Q: What is the chemical problem in gripping a surface where charges of both signs crowd along a helix, right beside greasy strands and loops? The target is the tail fiber assembly protein of Salmonella enterica, and the binder is an antibody Fv, with heavy-chain residues marked H: and light-chain residues marked L:. Both chains are numbered sequentially.

Target sequence: MSYHHGMPFDPQNTDVKETDQFGRKYATRYCTGTGQRDVFPSPIHATEAARIKAQEISVAVSQIVIVQTRLLTSPKDTELNKYLEDWRRYLLEMYDINPANAPQQVGLWPKKPTEV

Starting antibody: VH: EVQLVESGGGLVQPGGSLRLSCAASGFTSSSGYMHWVRQSPGKGLEWVARIYLSFGDERYADSVKGRFTISADTSKNTAYLQMNSLRAEDTAIYYCSRTELNNGKLLTYWGQGTLVTVSS VL: DIQMTQSPILLSASVGDRVTITCRASQDIDYNLAWYQQRTNGSPRLLIYSASYLASGVPSRFSGSRSGTDFTLTISSLQPEDIADYYCQQLDSESFTFGAGTKVEIK

Backbone model:
Amino acid sequence: MSYHHGMPFDPQNTDVKETDQFGRKYATRYCTGTGQRDVFPSPIHATEAARIKAQEISVAVSQIVIVQTRLLTSPKDTELNKYLEDWRRYLLEMYDINPANAPQQVGLWPKKPTEV
Amino acid sequence: EVQLVESGGGLVQPGGSLRLSCAASGFTSSSGYMHWVRQSPGKGLEWVARIYLSFGDERYADSVKGRFTISADTSKNTAYLQMNSLRAEDTAIYYCSRTELNNGKLLTYWGQGTLVTVSS
Amino acid sequence: DIQMTQSPILLSASVGDRVTITCRASQDIDYNLAWYQQRTNGSPRLLIYSASYLASGVPSRFSGSRSGTDFTLTISSLQPEDIADYYCQQLDSESFTFGAGTKVEIK
Repeated sequence: MSYHHGMPFDPQNTDVKETDQFGRKYATRYCTGTGQRDVFPSPIHATEAARIKAQEISVAVSQIVIVQTRLLTSPKDTELNKYLEDWRRYLLEMYDINPANAPQQVGLWPKKPTEV
Repeated sequence: EVQLVESGGGLVQPGGSLRLSCAASGFTSSSGYMHWVRQSPGKGLEWVARIYLSFGDERYADSVKGRFTISADTSKNTAYLQMNSLRAEDTAIYYCSRTELNNGKLLTYWGQGTLVTVSS
Repeated sequence: DIQMTQSPILLSASVGDRVTITCRASQDIDYNLAWYQQRTNGSPRLLIYSASYLASGVPSRFSGSRSGTDFTLTISSLQPEDIADYYCQQLDSESFTFGAGTKVEIK
């Protein structure tokens, strides 16, 4: 076990992240006497890795089609073309992941593209 | 056993060119990232470039864009850094570093480094 | 690019002291931060990933934590072999920016 469950949640600590980029809850641990909160990414097991891979390939394919469609009216938009390239890279990186040996920490997975 | 060996460093005059090589062995996958990171007394560690080995997709630090080109020959398990229009501030030890897919983006493996000196 | 502001630049301490090095990111990087150790004449060595997880073979006296955009590397009891330069690196964006480094030395 690489983390500890926390004591009661302190709603006044606004710096704590609630979920990761795949919608999974962060693990928490804190001391109620100090209000300190130790929040960290929880491990991704092989079954969950397989689910995430399949979900994110589907998301990437949908986004590629959408961005390609948007480019029909703005074919020389450099920022939109970069966004398309980022989604294509994301798709291929996800395809390369073997769920049985996938990264266990969410931050080590491909980062979902964001539009500039 | 995983091993990365850099070569091609040396002394070069400003405006000159040099090509670095990074030979990899012991990796079970030909996919992932290969990085170049340099280190100088004045700037510490500075990321330079990386290539995604499966697809040849490249990214560069702003300080080297247009002057440096990263490439890879996956059949030889070797990455290259072509350095053109060299400047004195490019003087550094150049490391290659490789990720593994199960470690994602982490710079887990590092070579021994190769020294590049740019001076008149 | 995400700027990583690392402090202190130089840290002198005695064997057994608790040592703390900090990095501040210029924007939210989630937990996507690594710490490296580099001994004299050596290559960098990964110490900490995902802000708080120890890399394989790293002594338990090393720990990492996050509070917002502030990240901390702690050595609970400094040992002679911990004399080295320490660097943080953000892994959130593809600029992969390093902090300027901290030299740790023994008084």

A: The binder has to satisfy two kinds of surface at once. The target's helix offers Arg89, Glu93 and Asp96 around Leu92, so a side chain there meets charge and grease together. Nearby, target Val39, Phe40 and Pro41 form a largely nonpolar patch, while Leu108 and Trp109 lie next to the positive Lys111. In the starting design, H:Tyr33, H:Tyr52 and H:Asp57 face the helix, L:Tyr31 and L:Tyr53 cover the strand patch, and L:Asp92 pairs with Lys111. The effect of every mutation here is inferred from how a structure prediction model rates the interface; poses and outcomes alike are computed, not measured.

Q: Take the starting design as the parent. What is the expected binding outcome of H:Leu106Glu + L:Asp30Trp?

A: Likely impaired, and by a large margin, so the parent stays. In the parent, H:Leu106 in CDR-H3 packs against target Leu108, while L:Asp30 in CDR-L1 lies against Lys17 and hydrogen-bonds to Tyr26. The mutant has no reliably predicted pose, so its new contacts can't be read. A plausible reason is that glutamate brings charge to a greasy contact while tryptophan removes a negative charge near a lysine, but the two effects are not separated.

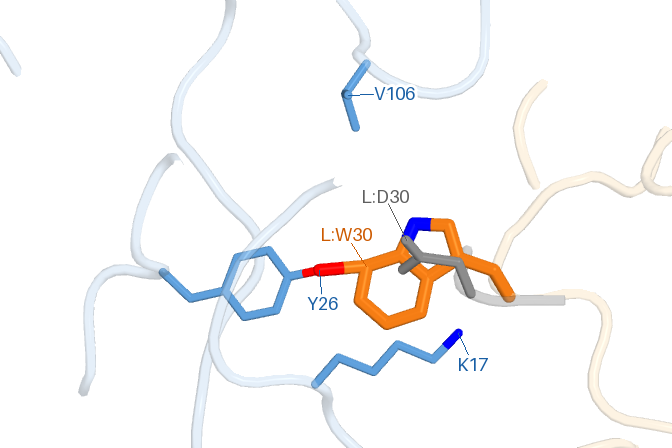
L:Asp30Trp near target Lys17, Tyr26 and Val106, with the old side chain in gray, the new one in orange and target residues in blue. Here and below, any dashes link polar atoms that lie close in one sampled model; the description keeps to bonds found in a majority of the models.

Q: Would H:Asn102Arg + H:Lys105Phe strengthen how the binder grips the target?

A: No, the prediction is a much weaker grip, and the parent is kept. Both residues sit in CDR-H3. H:Asn102 packs on target Asn101, and H:Lys105 only skims the stretch from Gly107 to Lys111. Here too the model settles on no dependable placement. Arginine is larger than asparagine and charged, which may crowd the loop, but the contacts don't show which mutation does the harm.

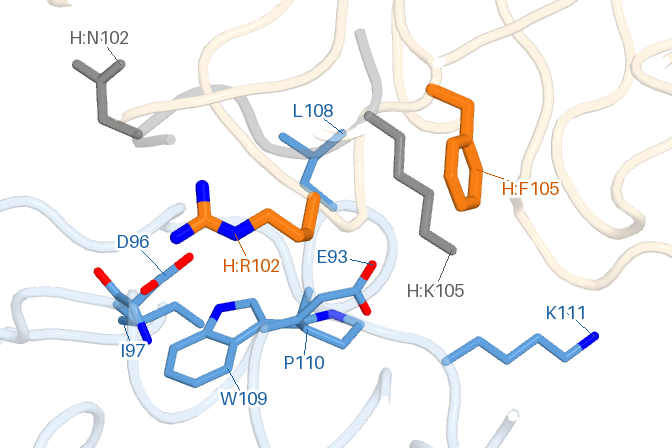
H:Asn102Arg and H:Lys105Phe, laid onto the earlier design's pose, near target Glu93, Asp96, Ile97, Leu108, Trp109, Pro110 and Lys111.

Q: Does L:Asp30Thr + L:Tyr31Ile leave the binder holding the target better or worse than the parent?

A: Worse, by prediction, so the parent is unchanged. L:Tyr31 is a central CDR-L1 contact: its ring lies over target Lys17, Tyr26, Val39, Phe40 and Pro41, and its side chain hydrogen-bonds to the backbone of Val39. Isoleucine has neither a ring nor a hydroxyl, and threonine lacks the charge of L:Asp30. Those losses probably matter, though the mutant's own pose is too uncertain to confirm it.

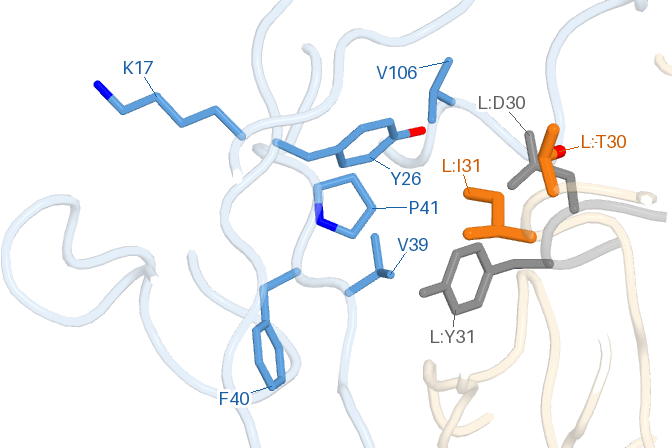
L:Tyr31Ile and L:Asp30Thr near target Lys17, Tyr26, Val39, Phe40, Pro41 and Val106.

Q: Does H:Lys105Arg + L:Tyr31Phe + L:Asn32Tyr retain less affinity for the target than the parent?

A: No, it is predicted to hold more, and this mutant becomes the new parent. L:Phe31 keeps its packing on target Tyr26, Val39, Phe40 and Pro41 but gives up the hydrogen bond to Val39. L:Tyr32, where asparagine barely reached Gly107, now hydrogen-bonds to Gln21 and packs on Lys111. H:Arg105 also packs on Lys111. The added contact around that lysine may outweigh the lost bonds, including one from H:Ser54 to Asp96, but the three mutations arrive together and none can be credited alone.

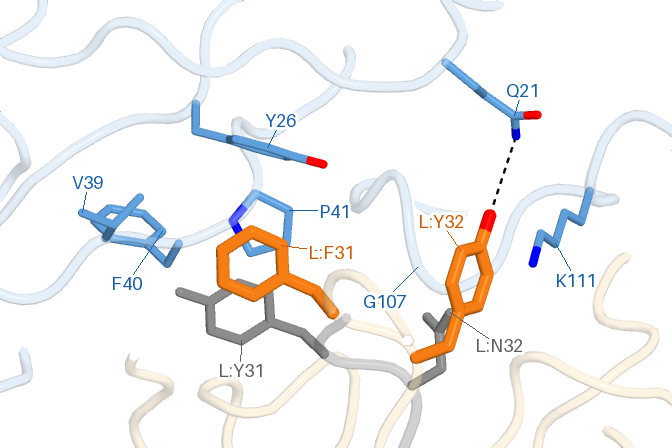
L:Tyr31Phe and L:Asn32Tyr near target Gln21, Tyr26, Val39, Phe40, Pro41, Gly107 and Lys111.

Q: What is the binding consequence of H:Tyr33Leu + L:Phe31Asp in this new parent?

A: Decline, as predicted, and the parent stays. H:Tyr33 in CDR-H1 both packs on and hydrogen-bonds to target Glu93; leucine there keeps no steady contact. L:Asp31 likewise loses the whole patch of Tyr26, Val39, Phe40 and Pro41, probably because a charged side chain is a poor match for a mostly nonpolar surface. The pose shifts, and L:Tyr53 loses its hydrogen bond to the backbone of Pro41.

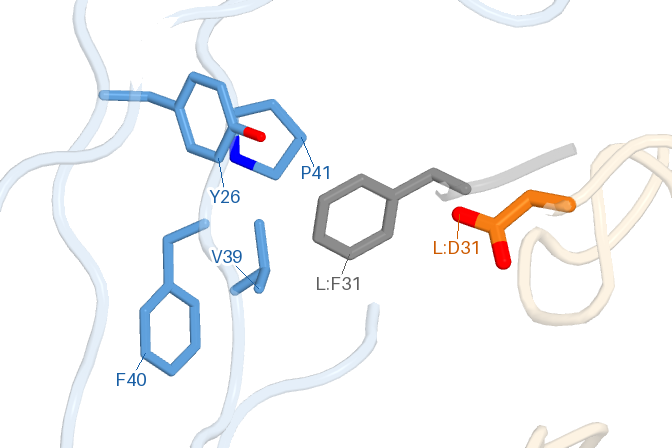
L:Phe31Asp near target Tyr26, Val39, Phe40 and Pro41.

Q: What is the expected outcome of H:Phe55Ile + H:Arg105Asn + L:Tyr49Phe relative to the parent?

A: Likely comparable, so the parent is retained. H:Ile55 in CDR-H2 still packs on target Leu92, and L:Phe49, a framework residue, still packs on Gln105 and Leu108. Only H:Asn105 loses its contact, the one with Lys111. The conserved greasy packing probably keeps the prediction level, though small gains and losses could also be cancelling.

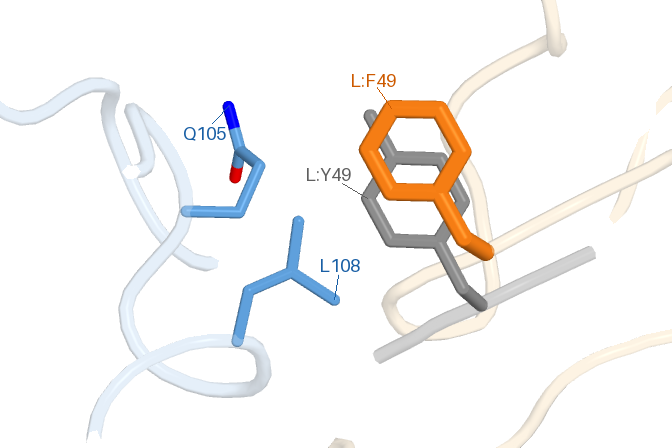
L:Tyr49Phe near target Gln105 and Leu108.

Q: Would H:Tyr52Phe + H:Asp57Asn + L:Asp92Thr strengthen the grip?

A: No, it is predicted to weaken it severely, and the parent stands. In the parent, H:Tyr52 packs on target Leu92 and Glu93 and hydrogen-bonds to Asp96, H:Asp57 forms a salt bridge with Arg89, and L:Asp92 in CDR-L3 forms one with Lys111. The mutant takes away a hydroxyl and two negative charges, which may leave the target's polar groups poorly matched. With no trustworthy pose, the damage can't be divided among the three.

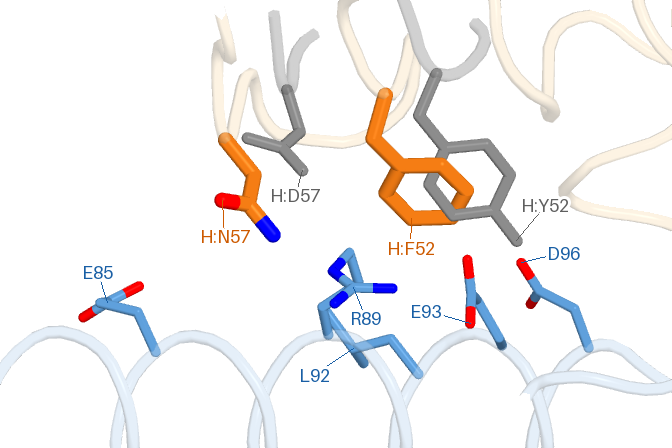
H:Tyr52Phe and H:Asp57Asn near target Glu85, Arg89, Leu92, Glu93 and Asp96.

Q: Does H:Phe55Tyr + H:Thr99His + L:Tyr32Leu bind better or worse than the parent?

A: Worse, according to the prediction; the parent is unchanged. H:Tyr55 still packs on target Leu92 and adds a hydrogen bond to Glu85, and residue H:99 touches nothing steadily before or after. L:Leu32, however, loses the hydrogen bond to Gln21 and the packing on Lys111. Leucine can't form that side-chain hydrogen bond, so it is the likelier weak point, but the pose also shifts and no mutation is tested alone.

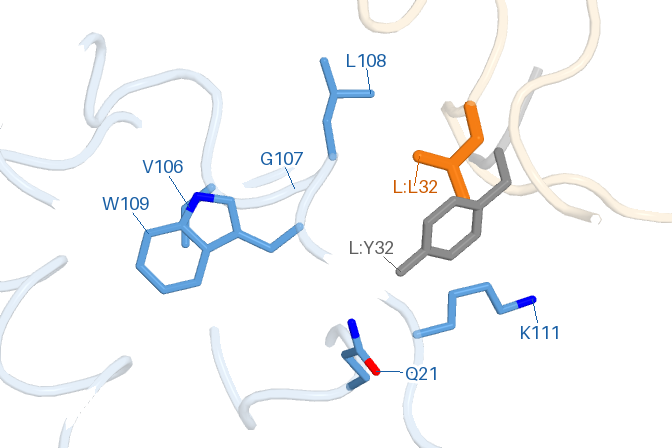
L:Tyr32Leu near target Gln21, Val106, Gly107, Leu108, Trp109 and Lys111.

Q: Does L:Tyr49Trp + L:Asp92Thr retain less affinity than the parent?

A: Yes, far less is expected, and the parent stays. L:Trp49 still packs on target Gln105 and Leu108, as tyrosine does. L:Thr92 still touches Lys111 but no longer has a negative charge to pair with it. That lost salt bridge is the clearest change in the contacts and a reasonable suspect, although the bulkier tryptophan may contribute.

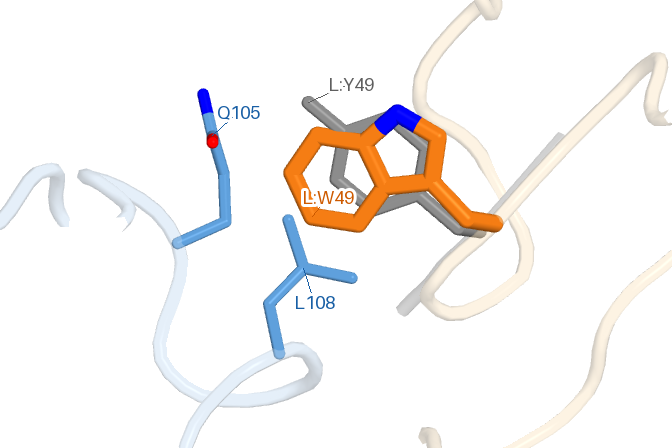
L:Tyr49Trp near target Gln105 and Leu108.

Q: What does L:Tyr32Leu + L:Tyr49Leu + L:Tyr53Ser do to binding?

A: Decline, again a prediction, with the parent kept. L:Leu49 holds on to target Gln105 and Leu108, but L:Leu32 drops its contact with Gln21 and only grazes Lys111. In CDR-L2, L:Tyr53 packs on Phe40, Pro41 and Gln105 and hydrogen-bonds to the backbone of Pro41; serine trades all of this for one hydrogen bond to Gln105. Losing three aromatic rings probably costs contact area, and the pose shifts, but the shares are unknown.

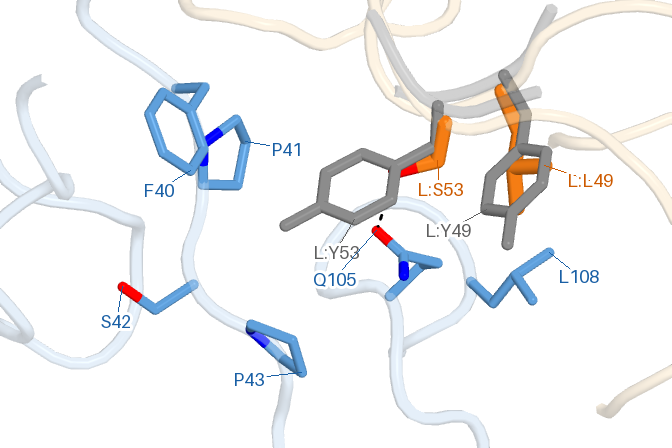
L:Tyr53Ser and L:Tyr49Leu near target Phe40, Pro41, Ser42, Pro43, Gln105 and Leu108.

Q: What is the expected outcome of H:Tyr33Glu + H:Arg105Tyr + L:Asp92Tyr?

A: Likely impaired, and heavily, so the parent remains. H:Glu33 loses target Glu93, where two negative charges would be expected to repel. H:Tyr105 moves to Gln104 and Gln105, and L:Tyr92 gives up its salt bridge with Lys111 to pack on Asn101 and Ala102. The whole pose differs from the parent's, so the contacts can't assign the loss to one mutation.

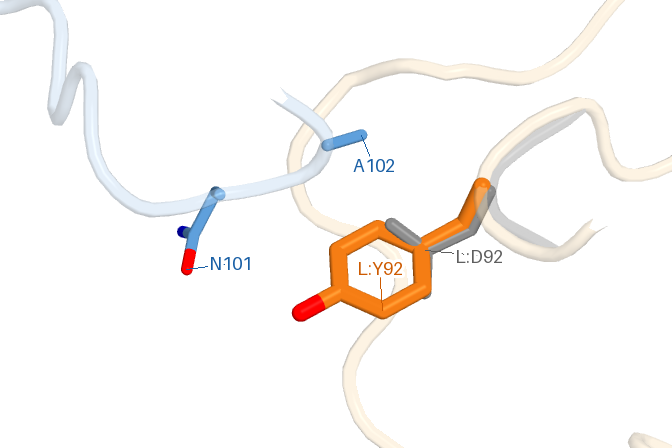
L:Asp92Tyr near target Asn101 and Ala102, with the old binder laid onto the new pose.

Q: Would H:Leu106Tyr + L:Phe31Ile + L:Tyr53Trp strengthen the grip?

A: No, a much weaker grip is predicted, and the parent holds. H:Tyr106 still packs on target Leu108. L:Ile31 loses the Tyr26, Val39, Phe40 and Pro41 patch, perhaps because it has no aromatic ring to spread over it. L:Trp53 still meets Phe40 and Gln105 but loses the hydrogen bond to the backbone of Pro41. The light-chain losses are the more visible ones, but the three mutations are not separated.

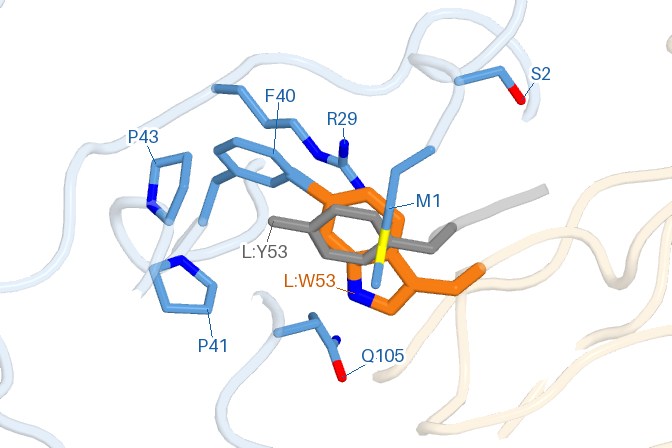
L:Tyr53Trp near target Met1, Ser2, Arg29, Phe40, Pro41, Pro43 and Gln105.

Q: Does H:Phe55Tyr + H:Asp57Tyr leave the binder better or worse off than the parent?

A: Better, by prediction, and this mutant becomes the new parent. Both residues are in CDR-H2. H:Tyr55 keeps the packing on target Leu92. H:Tyr57 gives up the salt bridge between H:Asp57 and Arg89, but packs across Glu85, Arg89 and Leu92. An aromatic ring can suit this mix of greasy and charged side chains, which may repay the lost ion pair. H:Asn102 also gains packing on Glu93. The pair is modelled together, so the credit is shared.

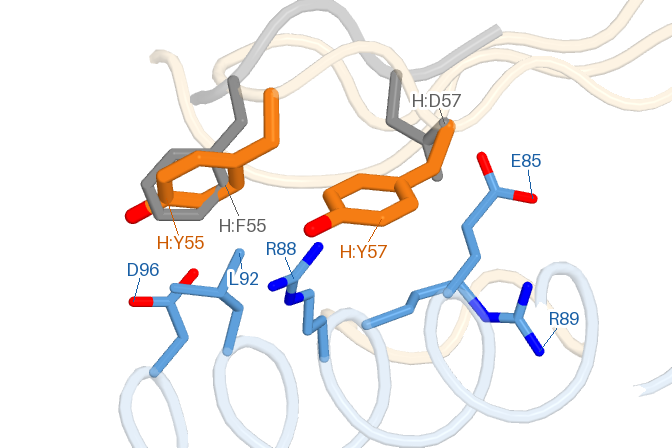
H:Asp57Tyr and H:Phe55Tyr near target Glu85, Arg88, Arg89, Leu92 and Asp96.

Q: Does H:Ser30Thr + L:Leu91Thr retain less affinity than this parent?

A: No, it is predicted to retain about the same, and the parent is kept. Neither position has a steady contact with the target before or after mutation, which probably explains the flat result. Small changes elsewhere, such as L:Phe31 losing its packing on target Phe40, come with no clear effect.

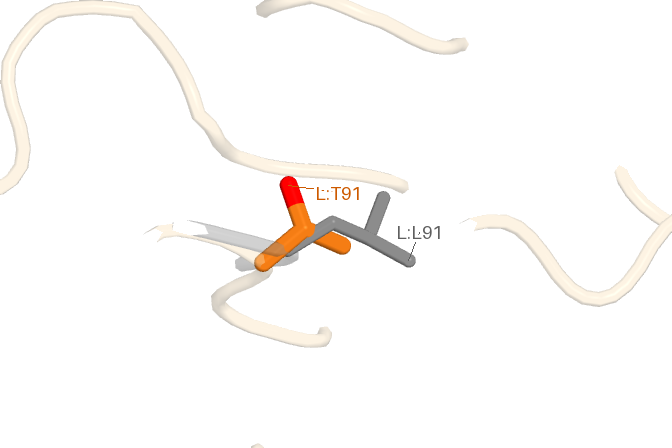
L:Leu91Thr, with no target residue close enough to be drawn.

Q: What is the consequence of H:Tyr33Arg + L:Phe31Tyr?

A: Decline, and a steep one in the prediction, so the parent stays. H:Tyr33 contacts target Glu93, and L:Phe31 covers Tyr26, Val39, Phe40 and Pro41. Arginine's charge is opposite to that of Glu93, so simple charge matching does not account for the loss. No dependable pose emerges, and the contacts leave the cause open.

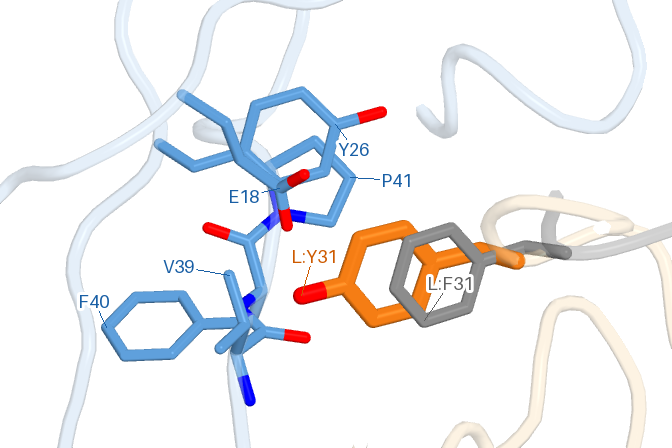
L:Phe31Tyr near target Glu18, Tyr26, Val39, Phe40 and Pro41.

Q: What is the expected outcome of H:Asn103Tyr + L:Tyr53Asp?

A: Likely impaired, leaving the parent in place. The side chain of H:Asn103 in CDR-H3 hydrogen-bonds to the backbone of target Leu108 and Trp109. Tyrosine packs more widely, from Ile97 to Pro110, but loses those bonds. L:Asp53 gives up its hydrogen bond to the backbone of Pro41 and its packing on Pro41 and Val106, keeping only Gln105. Extra packing apparently doesn't make up for the combined losses.

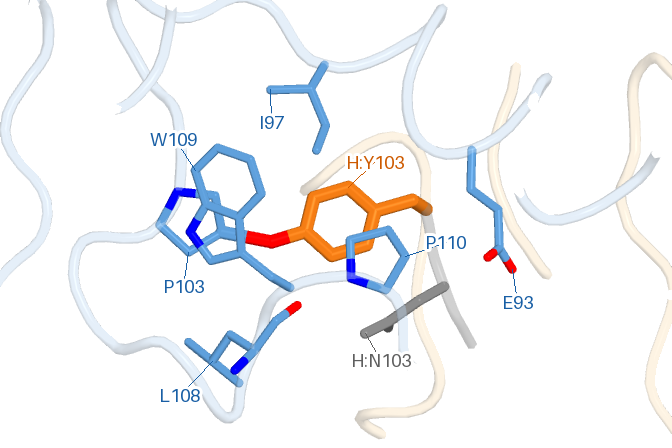
H:Asn103Tyr near target Glu93, Ile97, Pro103, Leu108, Trp109 and Pro110.

Q: Would H:Tyr33Arg + H:Arg105Met strengthen the grip?

A: No, it is predicted to weaken it greatly, and the parent is kept. H:Arg33 does form a salt bridge with target Glu93, but H:Met105 loses Lys111. Contacts nearby go too: H:Tyr52 with Asp96, H:Tyr57 with Leu92 and H:Leu101 with Leu108. The new ion pair seems unable to repay what is lost around it, though the two mutations are not tested apart.

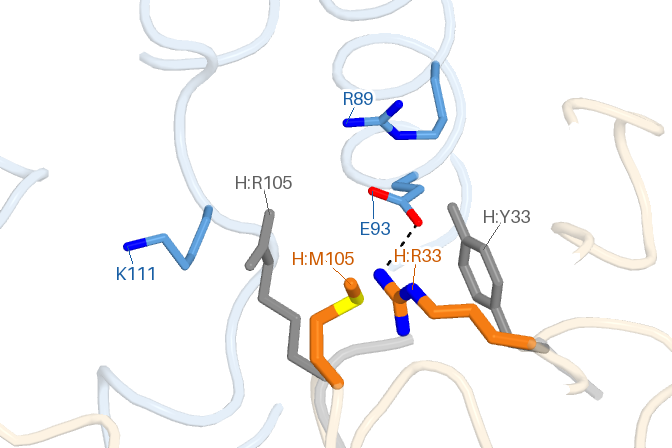
H:Tyr33Arg and H:Arg105Met near target Arg89, Glu93 and Lys111.

Q: Which design stands as the overall best, and how does it differ from the start?

A: It is the parent carrying H:Phe55Tyr, H:Asp57Tyr, H:Lys105Arg, L:Tyr31Phe and L:Asn32Tyr. It is predicted to bind far better than the starting design, with moderate confidence in the modelled interface. Whether it binds in reality is unknown.

Final antibody: VH: EVQLVESGGGLVQPGGSLRLSCAASGFTSSSGYMHWVRQSPGKGLEWVARIYLSYGYERYADSVKGRFTISADTSKNTAYLQMNSLRAEDTAIYYCSRTELNNGRLLTYWGQGTLVTVSS VL: DIQMTQSPILLSASVGDRVTITCRASQDIDFYLAWYQQRTNGSPRLLIYSASYLASGVPSRFSGSRSGTDFTLTISSLQPEDIADYYCQQLDSESFTFGAGTKVEIK

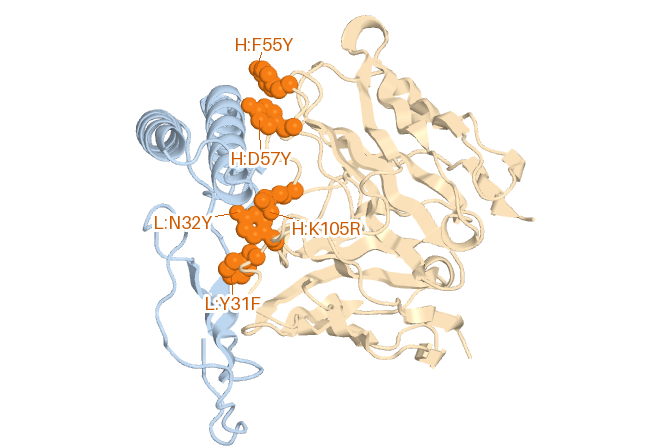
The whole final complex, with the target in pale blue, the binder in pale orange and the side chains that differ from the start as orange spheres.

Q: What, then, does this target want from a binder?

A: Along the helix, the predictions favor tyrosines in the heavy chain. H:Tyr33 serves Glu93, and every mutant with leucine, glutamate or arginine there fares worse. H:Tyr52 meets Arg89, Glu93 and Asp96, and H:Tyr57 spreads over Glu85, Arg89 and Leu92. H:55 needs a side chain that packs on Leu92, and several seem able to do so.

Over the strand patch, they favor an aromatic residue at L:31, since isoleucine and aspartate both appear in weaker mutants, and tyrosine at L:53, which reaches the backbone of Pro41. Around Lys111, they favor a negative L:Asp92 and a tyrosine at L:32. H:Arg105 also touches that lysine, but a mutant without it holds level, so it looks helpful rather than essential. H:Leu106 suits Leu108, and H:Asn103 suits the nearby backbone.

What to avoid is charge placed in the greasy patches, small or non-aromatic replacements for the key light-chain tyrosines, and the loss of the negative charge facing Lys111. Most of these mutations were modelled in combination, so each lesson is a well-supported lean, not an isolated proof.